Designing a minibinder against a DUF4313 protein

A methionine sits in a helix near the end of our target, a DUF4313 domain-containing protein from Bacillota. This flexible, oily residue falls between a tyrosine and a glutamate in the sequence. Every structure and binding outcome here comes from a model, and none has been measured.

The target sequence: MTFEIKDYFETPIILEPRVELYTVYDFMGKELPGLAIVLDMPIQGADEKEQFAILTKSFGEFLGLKNSAYVDINNCPFAPQLLNRGFAKDTGLYKESGFCSYPLWTFDETVLKETGGEKYERYARAYDEYMEL

The starting binder, 69 residues long: GSEDYIIEIKPLAVAKNKKGETVIVVKVKLIDKKTGEETSQPLLLPFPEDMNITPKDQLEKVIELLGLN

Computed backbone of the complex, before any changes:
């Protein structure tokens, strides 16, 4: 699945999301995988991709909300263009760190399953098991 | 109603809402008293600055958010 955005100069850029995992911790120090979203730029006519940006930022904490992550809008000013397109929704929650705000987004489960493979399955299983305790 | 369940609450995370208010993400576990079946889900509880919310008020908010009457 790919998404088109416009850069600062209005040049179209095609992005493909990829799931990675942070290491995060609950209040008791239990280690869990955290959701990371990296954006790749496909190379024309090839299976190769170039990393364009890391969309998300981890503060090392388990977030409690499934399929959710803080978004690094300070390094990804294009990020709002990804909202409400079947990729992610803004929860209206945020975290302040330093002089910056980081909105919390929930990512679409279908997209995460399509692009995340075994990494998303590990994340989702760990989350579901944690919530069952 | 709520008398059919045991409700267990565990804090998970802290965030802010658009009003700048602190909210706490909690895990709420419901245990059906008749069957023993357990379900869990995250919920958002507002956390007022005065820190004077009684346990009764917290429980009432959880009941409201879960739709248990």
């Amino acid at each position: 699945m790919t998404f088109e955005i416009k850069d600062y100069f209005e040049t179209p850029i095609i992005l493909e999301p990829r799931v990675e995992l942070y290491t995060v911790y609950d209040f008791m120090g239990k280690e869990l995988p955290g959701l990371a979203i990296v954006l790749d730029m496909p190379i024309q006519g090839a299976d190769e991709k170039e990393q364009f940006a890391i969309l998300t930022k981890s503060f090392g904490e388990f977030l409690g909300l499934k399929n959710s992550a803080y978004v690094d809008i300070n390094n990804c000013p294009f990020a709002p263009q990804l909202l409400n397109r079947g990729f992610a929704k803004d929860t209206g929650l945020y975290k302040e760190s330093g002089f910056c705000s980081y909105p919390l987004w929930t990512f679409d489960e279908t997209v995460l399953k399509e692009t995340g493979g075994e990494k998303y399955e590990r994340y989702a299983r760990a989350y579901d098991e944690y919530m069952e305790l | 109603g709520s008398e059919d369940y045991i409700i267990e609450i565990k804090p998970l995370a802290v965030a802010k809402n658009k009003k700048g208010e602190t909210v706490i993400v909690v895990k709420v576990k419901l245990i059906d008293k008749k069957t023993g079946e357990e379900t869990s889900q995250p919920l958002l509880l507002p956390f007022p600055e005065d820190m004077n919310i009684t346990p009764k008020d917290q429980l009432e908010k959880v009941i409201e958010l879960l739709g248990l009457n």

The binder uses three strands to meet that methionine, Met131, the target's loop from Phe62 to Leu65, and a target strand carrying Leu93 and Tyr94. Each step mutates the best design so far, the incumbent, which stays unless a mutant beats it.

Following K27Q, predicted affinity falls sharply relative to the starting design. Lys27, on the binder's second strand, rests against target Met131 and hydrogen-bonds to the backbone of Tyr130 and Leu133. With glutamine, no reliable complex emerges, which suggests that lysine's reach or charge matters here.

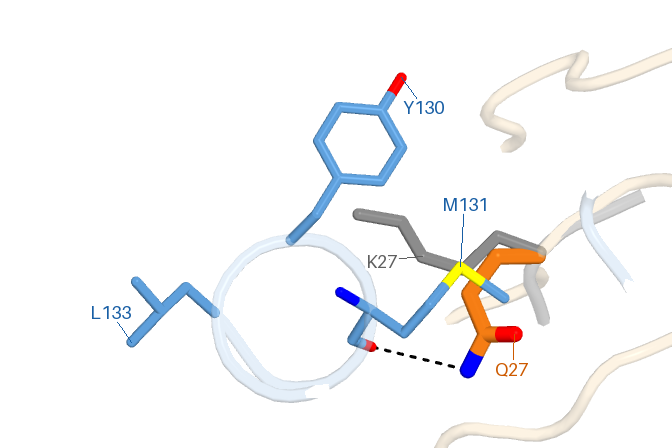
K27Q near target Tyr130, Met131 and Leu133, with the old side chain gray, the new one orange and target residues blue. Throughout, dashed lines are the polar contacts of just the one model drawn; some don't hold up in repeat predictions, and the text doesn't count them.

With S40Q and P42V, the binder is predicted to underperform the incumbent badly. On its third strand, Ser40 hydrogen-bonds to the backbone of target Met131, while Pro42 touches Met131 and Leu65. The mutant cannot be placed with confidence, and either mutation could be responsible.

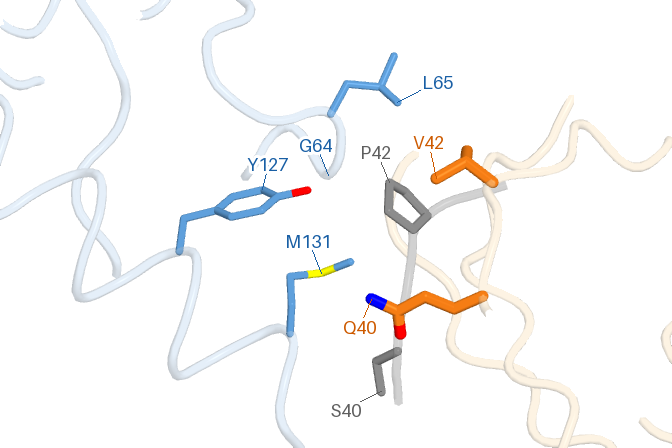
S40Q and P42V with target Gly64, Leu65, Tyr127 and Met131.

The next step makes P11E and K16H, and modelled binding is severely impaired. In the incumbent's first strand, Pro11 leans on target Phe27, and Lys16 pairs backbones with target Tyr94 while touching Glu96. Losing a nonpolar contact or a positive charge near an acid could hurt, but the mutant's placement is too uncertain to say.

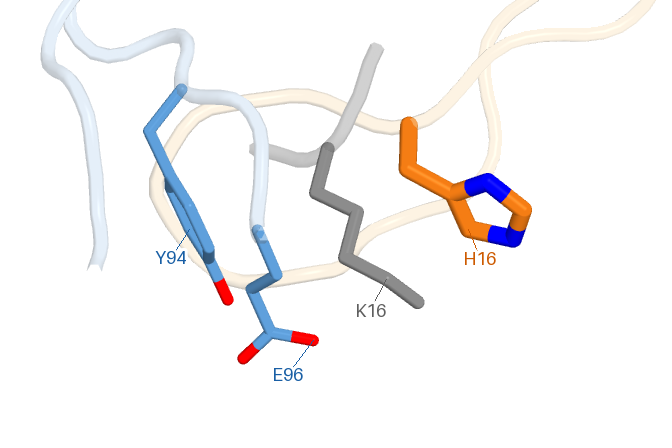
K16H laid onto the earlier design's pose, with target Tyr94 and Glu96.

K27E yields a binder expected to grip the target far less firmly, with no dependable binding mode. Glutamate cannot donate lysine's hydrogen bonds to the target backbone, and the acidic end of the target chain may repel it.

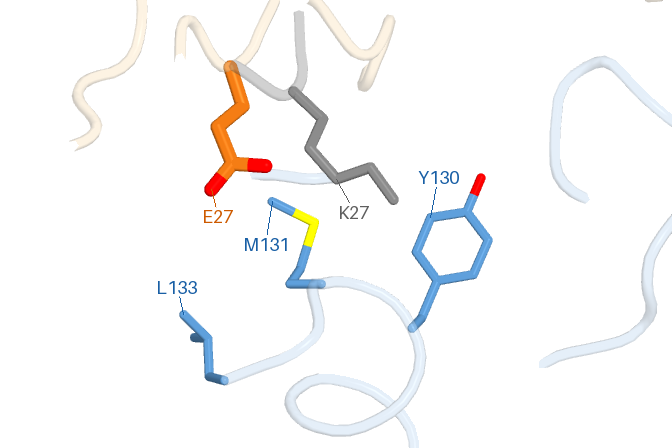
K27E beside target Tyr130, Met131 and Leu133.

In the computed complex, the K29I variant binds much less favorably than the incumbent. Lys29, further along the binder's second strand, hydrogen-bonds to the backbone of target Leu133. Isoleucine's side chain has no donor to offer, which may be why the mutant finds no clear position.

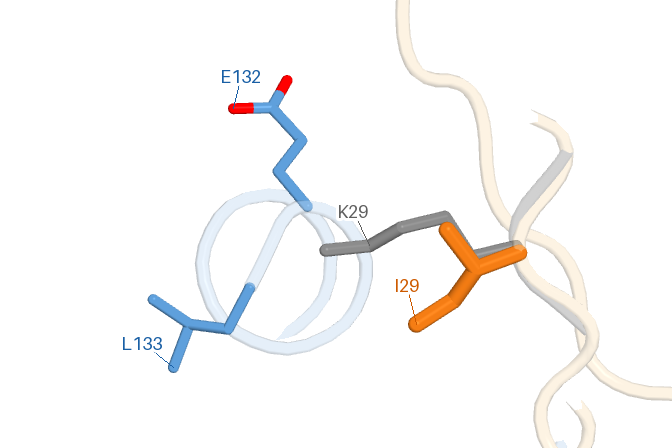
K29I laid onto the earlier design's pose, with target Glu132 and Leu133.

Honestly, the L44F mutant looks like a big step backward in the predictions. Leu44, on the binder's third strand, nestles against target Leu93. Phenylalanine is also hydrophobic but gives no convincing fit, so its broad ring may not suit the space.

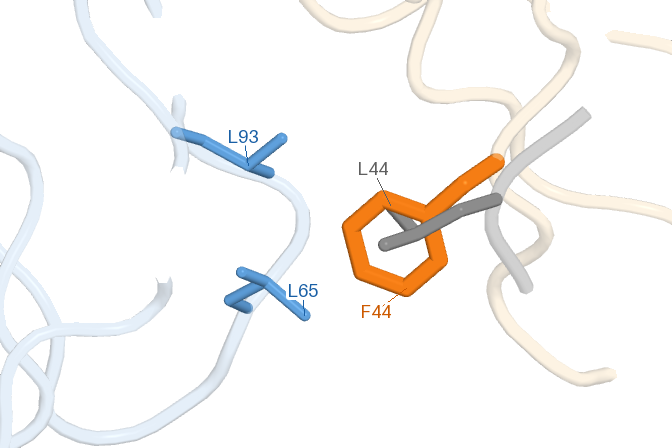
L44F with target Leu65 and Leu93.

After K27W, predicted affinity drops steeply, and the binder's placement is again unreliable. Tryptophan could in principle cover target Met131, but it lacks the flexible, positive tip that reaches the backbone of Tyr130 and Leu133. Glutamine and glutamate lack it too, making that a plausible common cause.

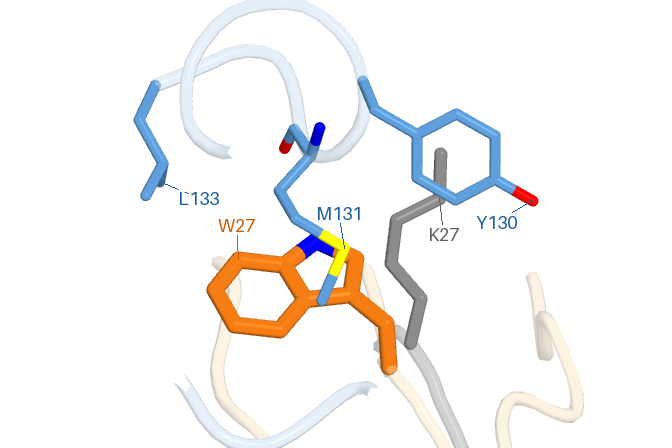
K27W near target Tyr130, Met131 and Leu133.

With N52I, the binder is predicted to outperform the incumbent by a wide margin, and it takes over. Neither residue has a lasting target contact at this loop position. Elsewhere, binder Lys10 gains a salt bridge to target Asp26 and a hydrogen bond to Tyr130, and binder Val23 settles against target Leu93. Binder Lys18 loses its backbone bond to target Gly92, and binder Pro42 parts from target Leu65. The effect seems indirect, perhaps a change in how the binder holds its strands.

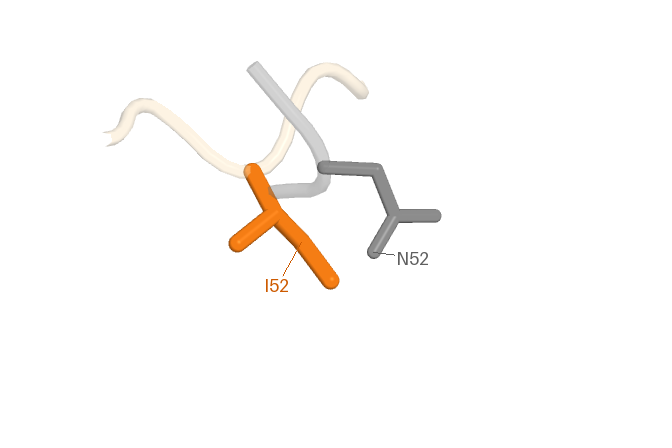
N52I with the old binder laid onto the new pose and no target residue close enough to draw.

The binder, now carrying Ile52, is changed by N17L. What follows is a large loss in modelled binding. Asn17, on the first strand, only grazes target Gly92, Leu93 and Tyr94, yet leucine leaves no trustworthy complex. Such faint contacts hardly explain the result, though asparagine may help shape the adjoining binder loop.

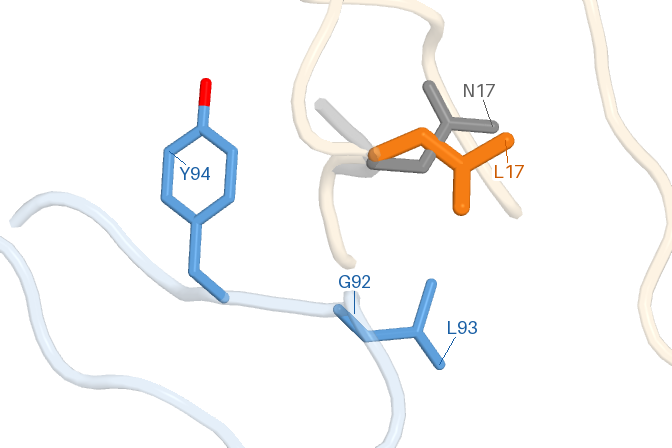
N17L beside target Gly92, Leu93 and Tyr94.

A15G gives a binder expected to hold the target far more loosely. Ala15, also on the first strand, sits against target Leu93, while the glycine mutant has no well-defined binding mode. Glycine removes a methyl group and makes a strand more flexible, and either effect could be costly.

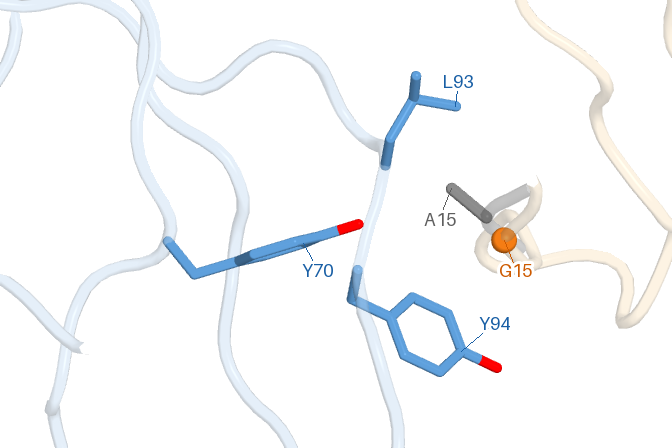
A15G laid onto the earlier design's pose, with target Tyr70, Leu93 and Tyr94.

In the modelled complex, the variant with K10Q and I53P binds more favorably and becomes the incumbent. On the first strand, Gln10 keeps lysine's hydrogen bond to target Tyr130 but gives up the salt bridge to Asp26. Loop position 53 has no stable target contact before or after. Binder Ala13 and Val14 pick up contacts with target Glu61, binder Ala15 leaves target Leu93, and binder Lys27 trades its bond to target Leu133 for a salt bridge with Glu132. Neither mutation can be credited alone.

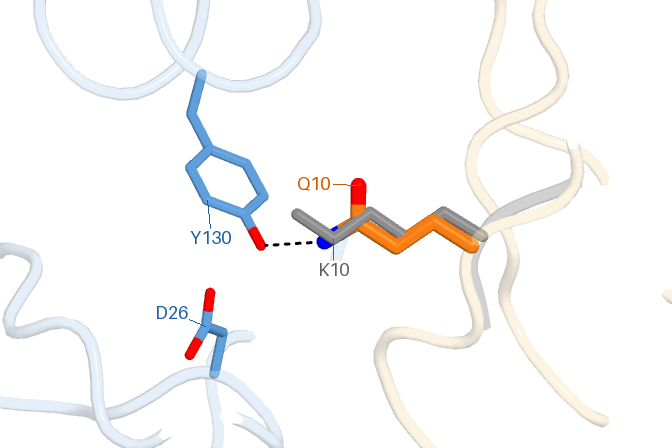
K10Q with target Asp26 and Tyr130.

The K29G mutant looks like a step backward in predicted binding. In the incumbent, Lys29 forms a salt bridge with target Glu132, and glycine makes no lasting contact. Binder Ser40 gains a hydrogen bond to the backbone of target Met131, and binder Glu38 no longer sits close to the like-charged Glu132, but these changes apparently do not repay the loss.

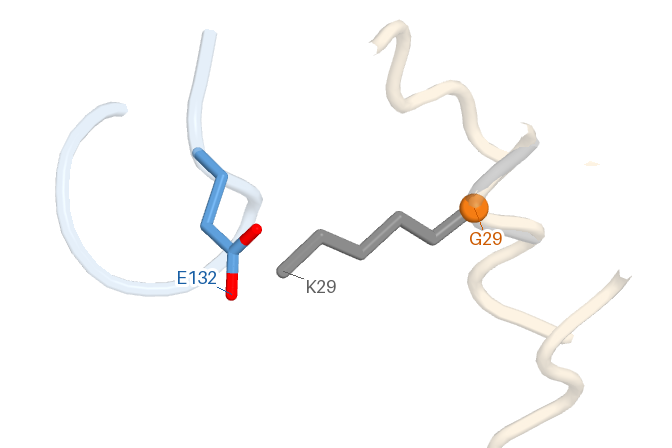
K29G near target Glu132.

Following L12I and V25Y, computed affinity decreases greatly. Leu12, on the binder's first strand, touches target Phe62, Gly64 and Met131, while Val25, on its second, lies against Gly64 and Leu65. Packing against a glycine means lying close to backbone, which may leave little room for different branching or a large ring. The mutant cannot be placed reliably, and the two effects cannot be separated.

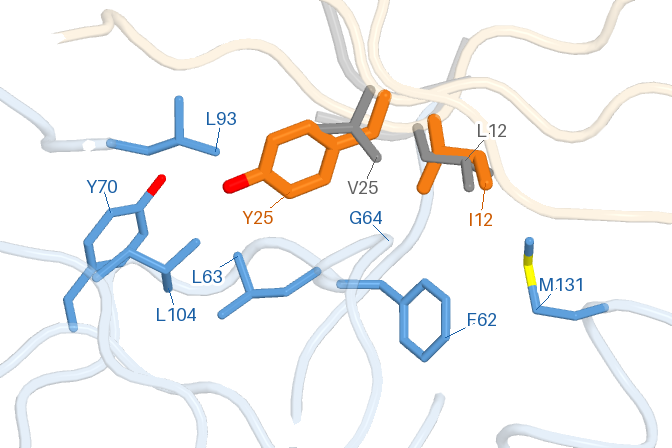
L12I and V25Y with target Phe62, Leu63, Gly64, Tyr70, Leu93, Leu104 and Met131.

With K56E, the binder is predicted to outperform the incumbent, so the mutation is kept. Position 56 lies in the binder's helix, and neither lysine nor glutamate steadily touches the target. The contacts do not explain the gain, although a negative charge near the start of a helix often stabilizes it.

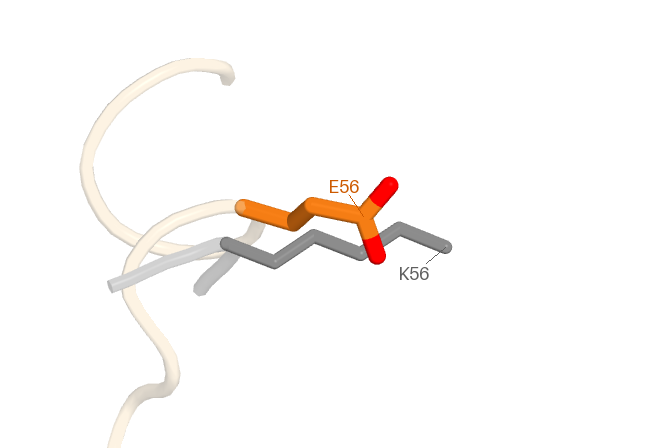
K56E, with no target residue close enough to draw.

The next step makes L65Q, with essentially no net effect on modelled binding. This is the binder's own Leu65, in its helix, and it has no regular contact with the target. Nor does the glutamine that replaces it, and the incumbent stays.

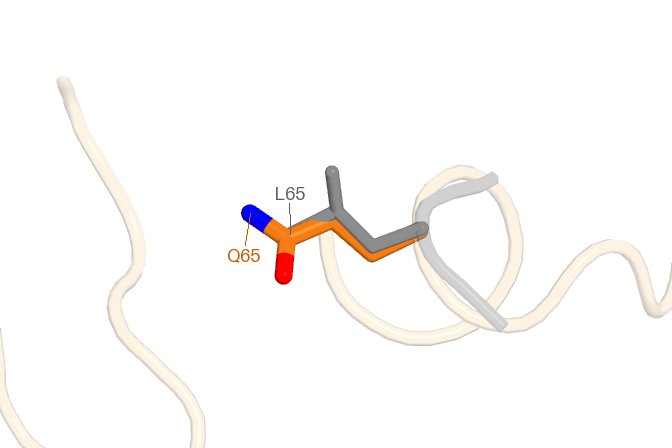
L65Q, with no target residue near enough to show.

K18R with K29T yields a binder expected to grip the target less firmly. In the binder's loop, Arg18 keeps lysine's backbone bond and packing with target Gly92 and adds a salt bridge to Asp90. Thr29, however, loses lysine's packing and salt bridge with target Glu132, which also loses touch with binder Ser40. Damage at position 29 would fit the isoleucine and glycine results, but this pair does not isolate it.

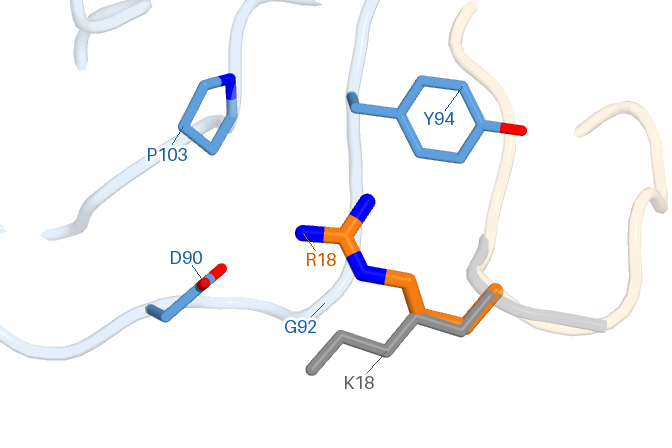
K18R with target Asp90, Gly92, Tyr94 and Pro103.

In the computed complex, the E8Q variant binds about as favorably as the incumbent and is not kept. Position 8, on the binder's first strand, makes no persistent target contact with either side chain, so its charge seems to matter little.

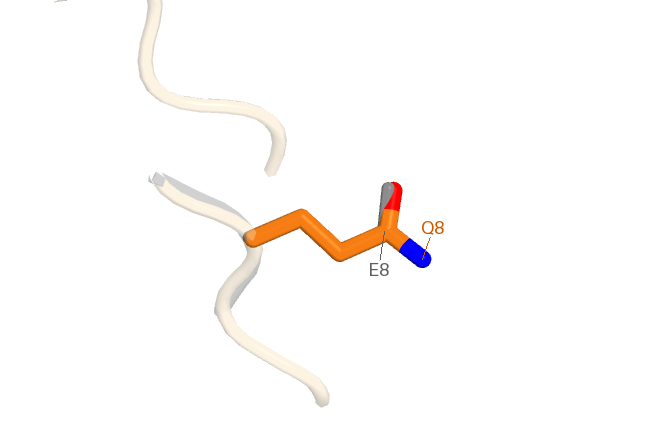
E8Q, with no target residue close enough to appear.

Honestly, the mutant with K29R and L44G looks like a major setback in predicted binding. Arg29 preserves the salt bridge to target Glu132, though not lysine's packing there. Gly44 gives up leucine's contacts with target Leu65 and Leu93. That lost hydrophobic cover is a likely cause, but the arginine may contribute.

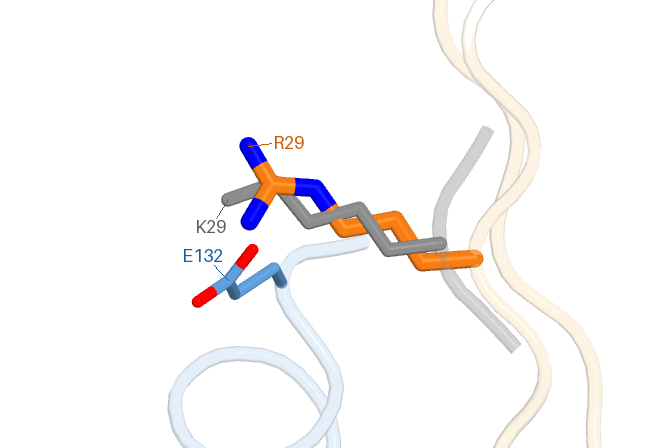
K29R beside target Glu132.

The best design overall carries K10Q, N52I, I53P and K56E, and is predicted to bind far better than the start.

Its sequence: GSEDYIIEIQPLAVAKNKKGETVIVVKVKLIDKKTGEETSQPLLLPFPEDMIPTPEDQLEKVIELLGLN

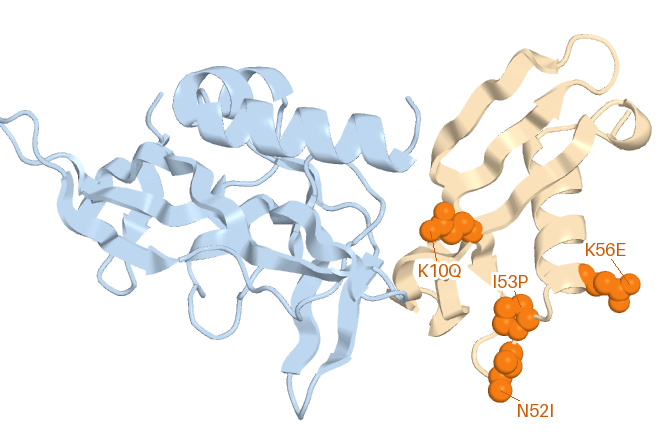
The whole final complex, with the target pale blue, the binder pale orange and the side chains that differ from the start as orange spheres.

For this target, the predictions favor a center of modestly sized nonpolar side chains. Binder Leu12, Ala13 and Val25 cover the target loop from Phe62 to Leu65, binder Leu12 and Pro42 meet target Met131, and binder Val23 and Leu44 cover target Leu93. Variants with an aromatic ring at binder position 25 or 44, or glycine at 15 or 44, all fare much worse, although only L44F and A15G are tested alone.

Around that center, they favor lysines at binder positions 27 and 29, facing target Glu132 and the nearby backbone, and every variant that replaces either ranks lower. Binder Lys16 and Lys18 pair backbones with target Tyr94 and Gly92, with Lys16 also bridging to Glu96, and asparagine does much better than leucine between them. Binder Gln10 supplies a hydrogen bond to target Tyr130. Every predicted gain includes a mutation at binder position 52, 53 or 56, so the models favor keeping the central packing and the lysines intact while tuning residues outside the contact surface.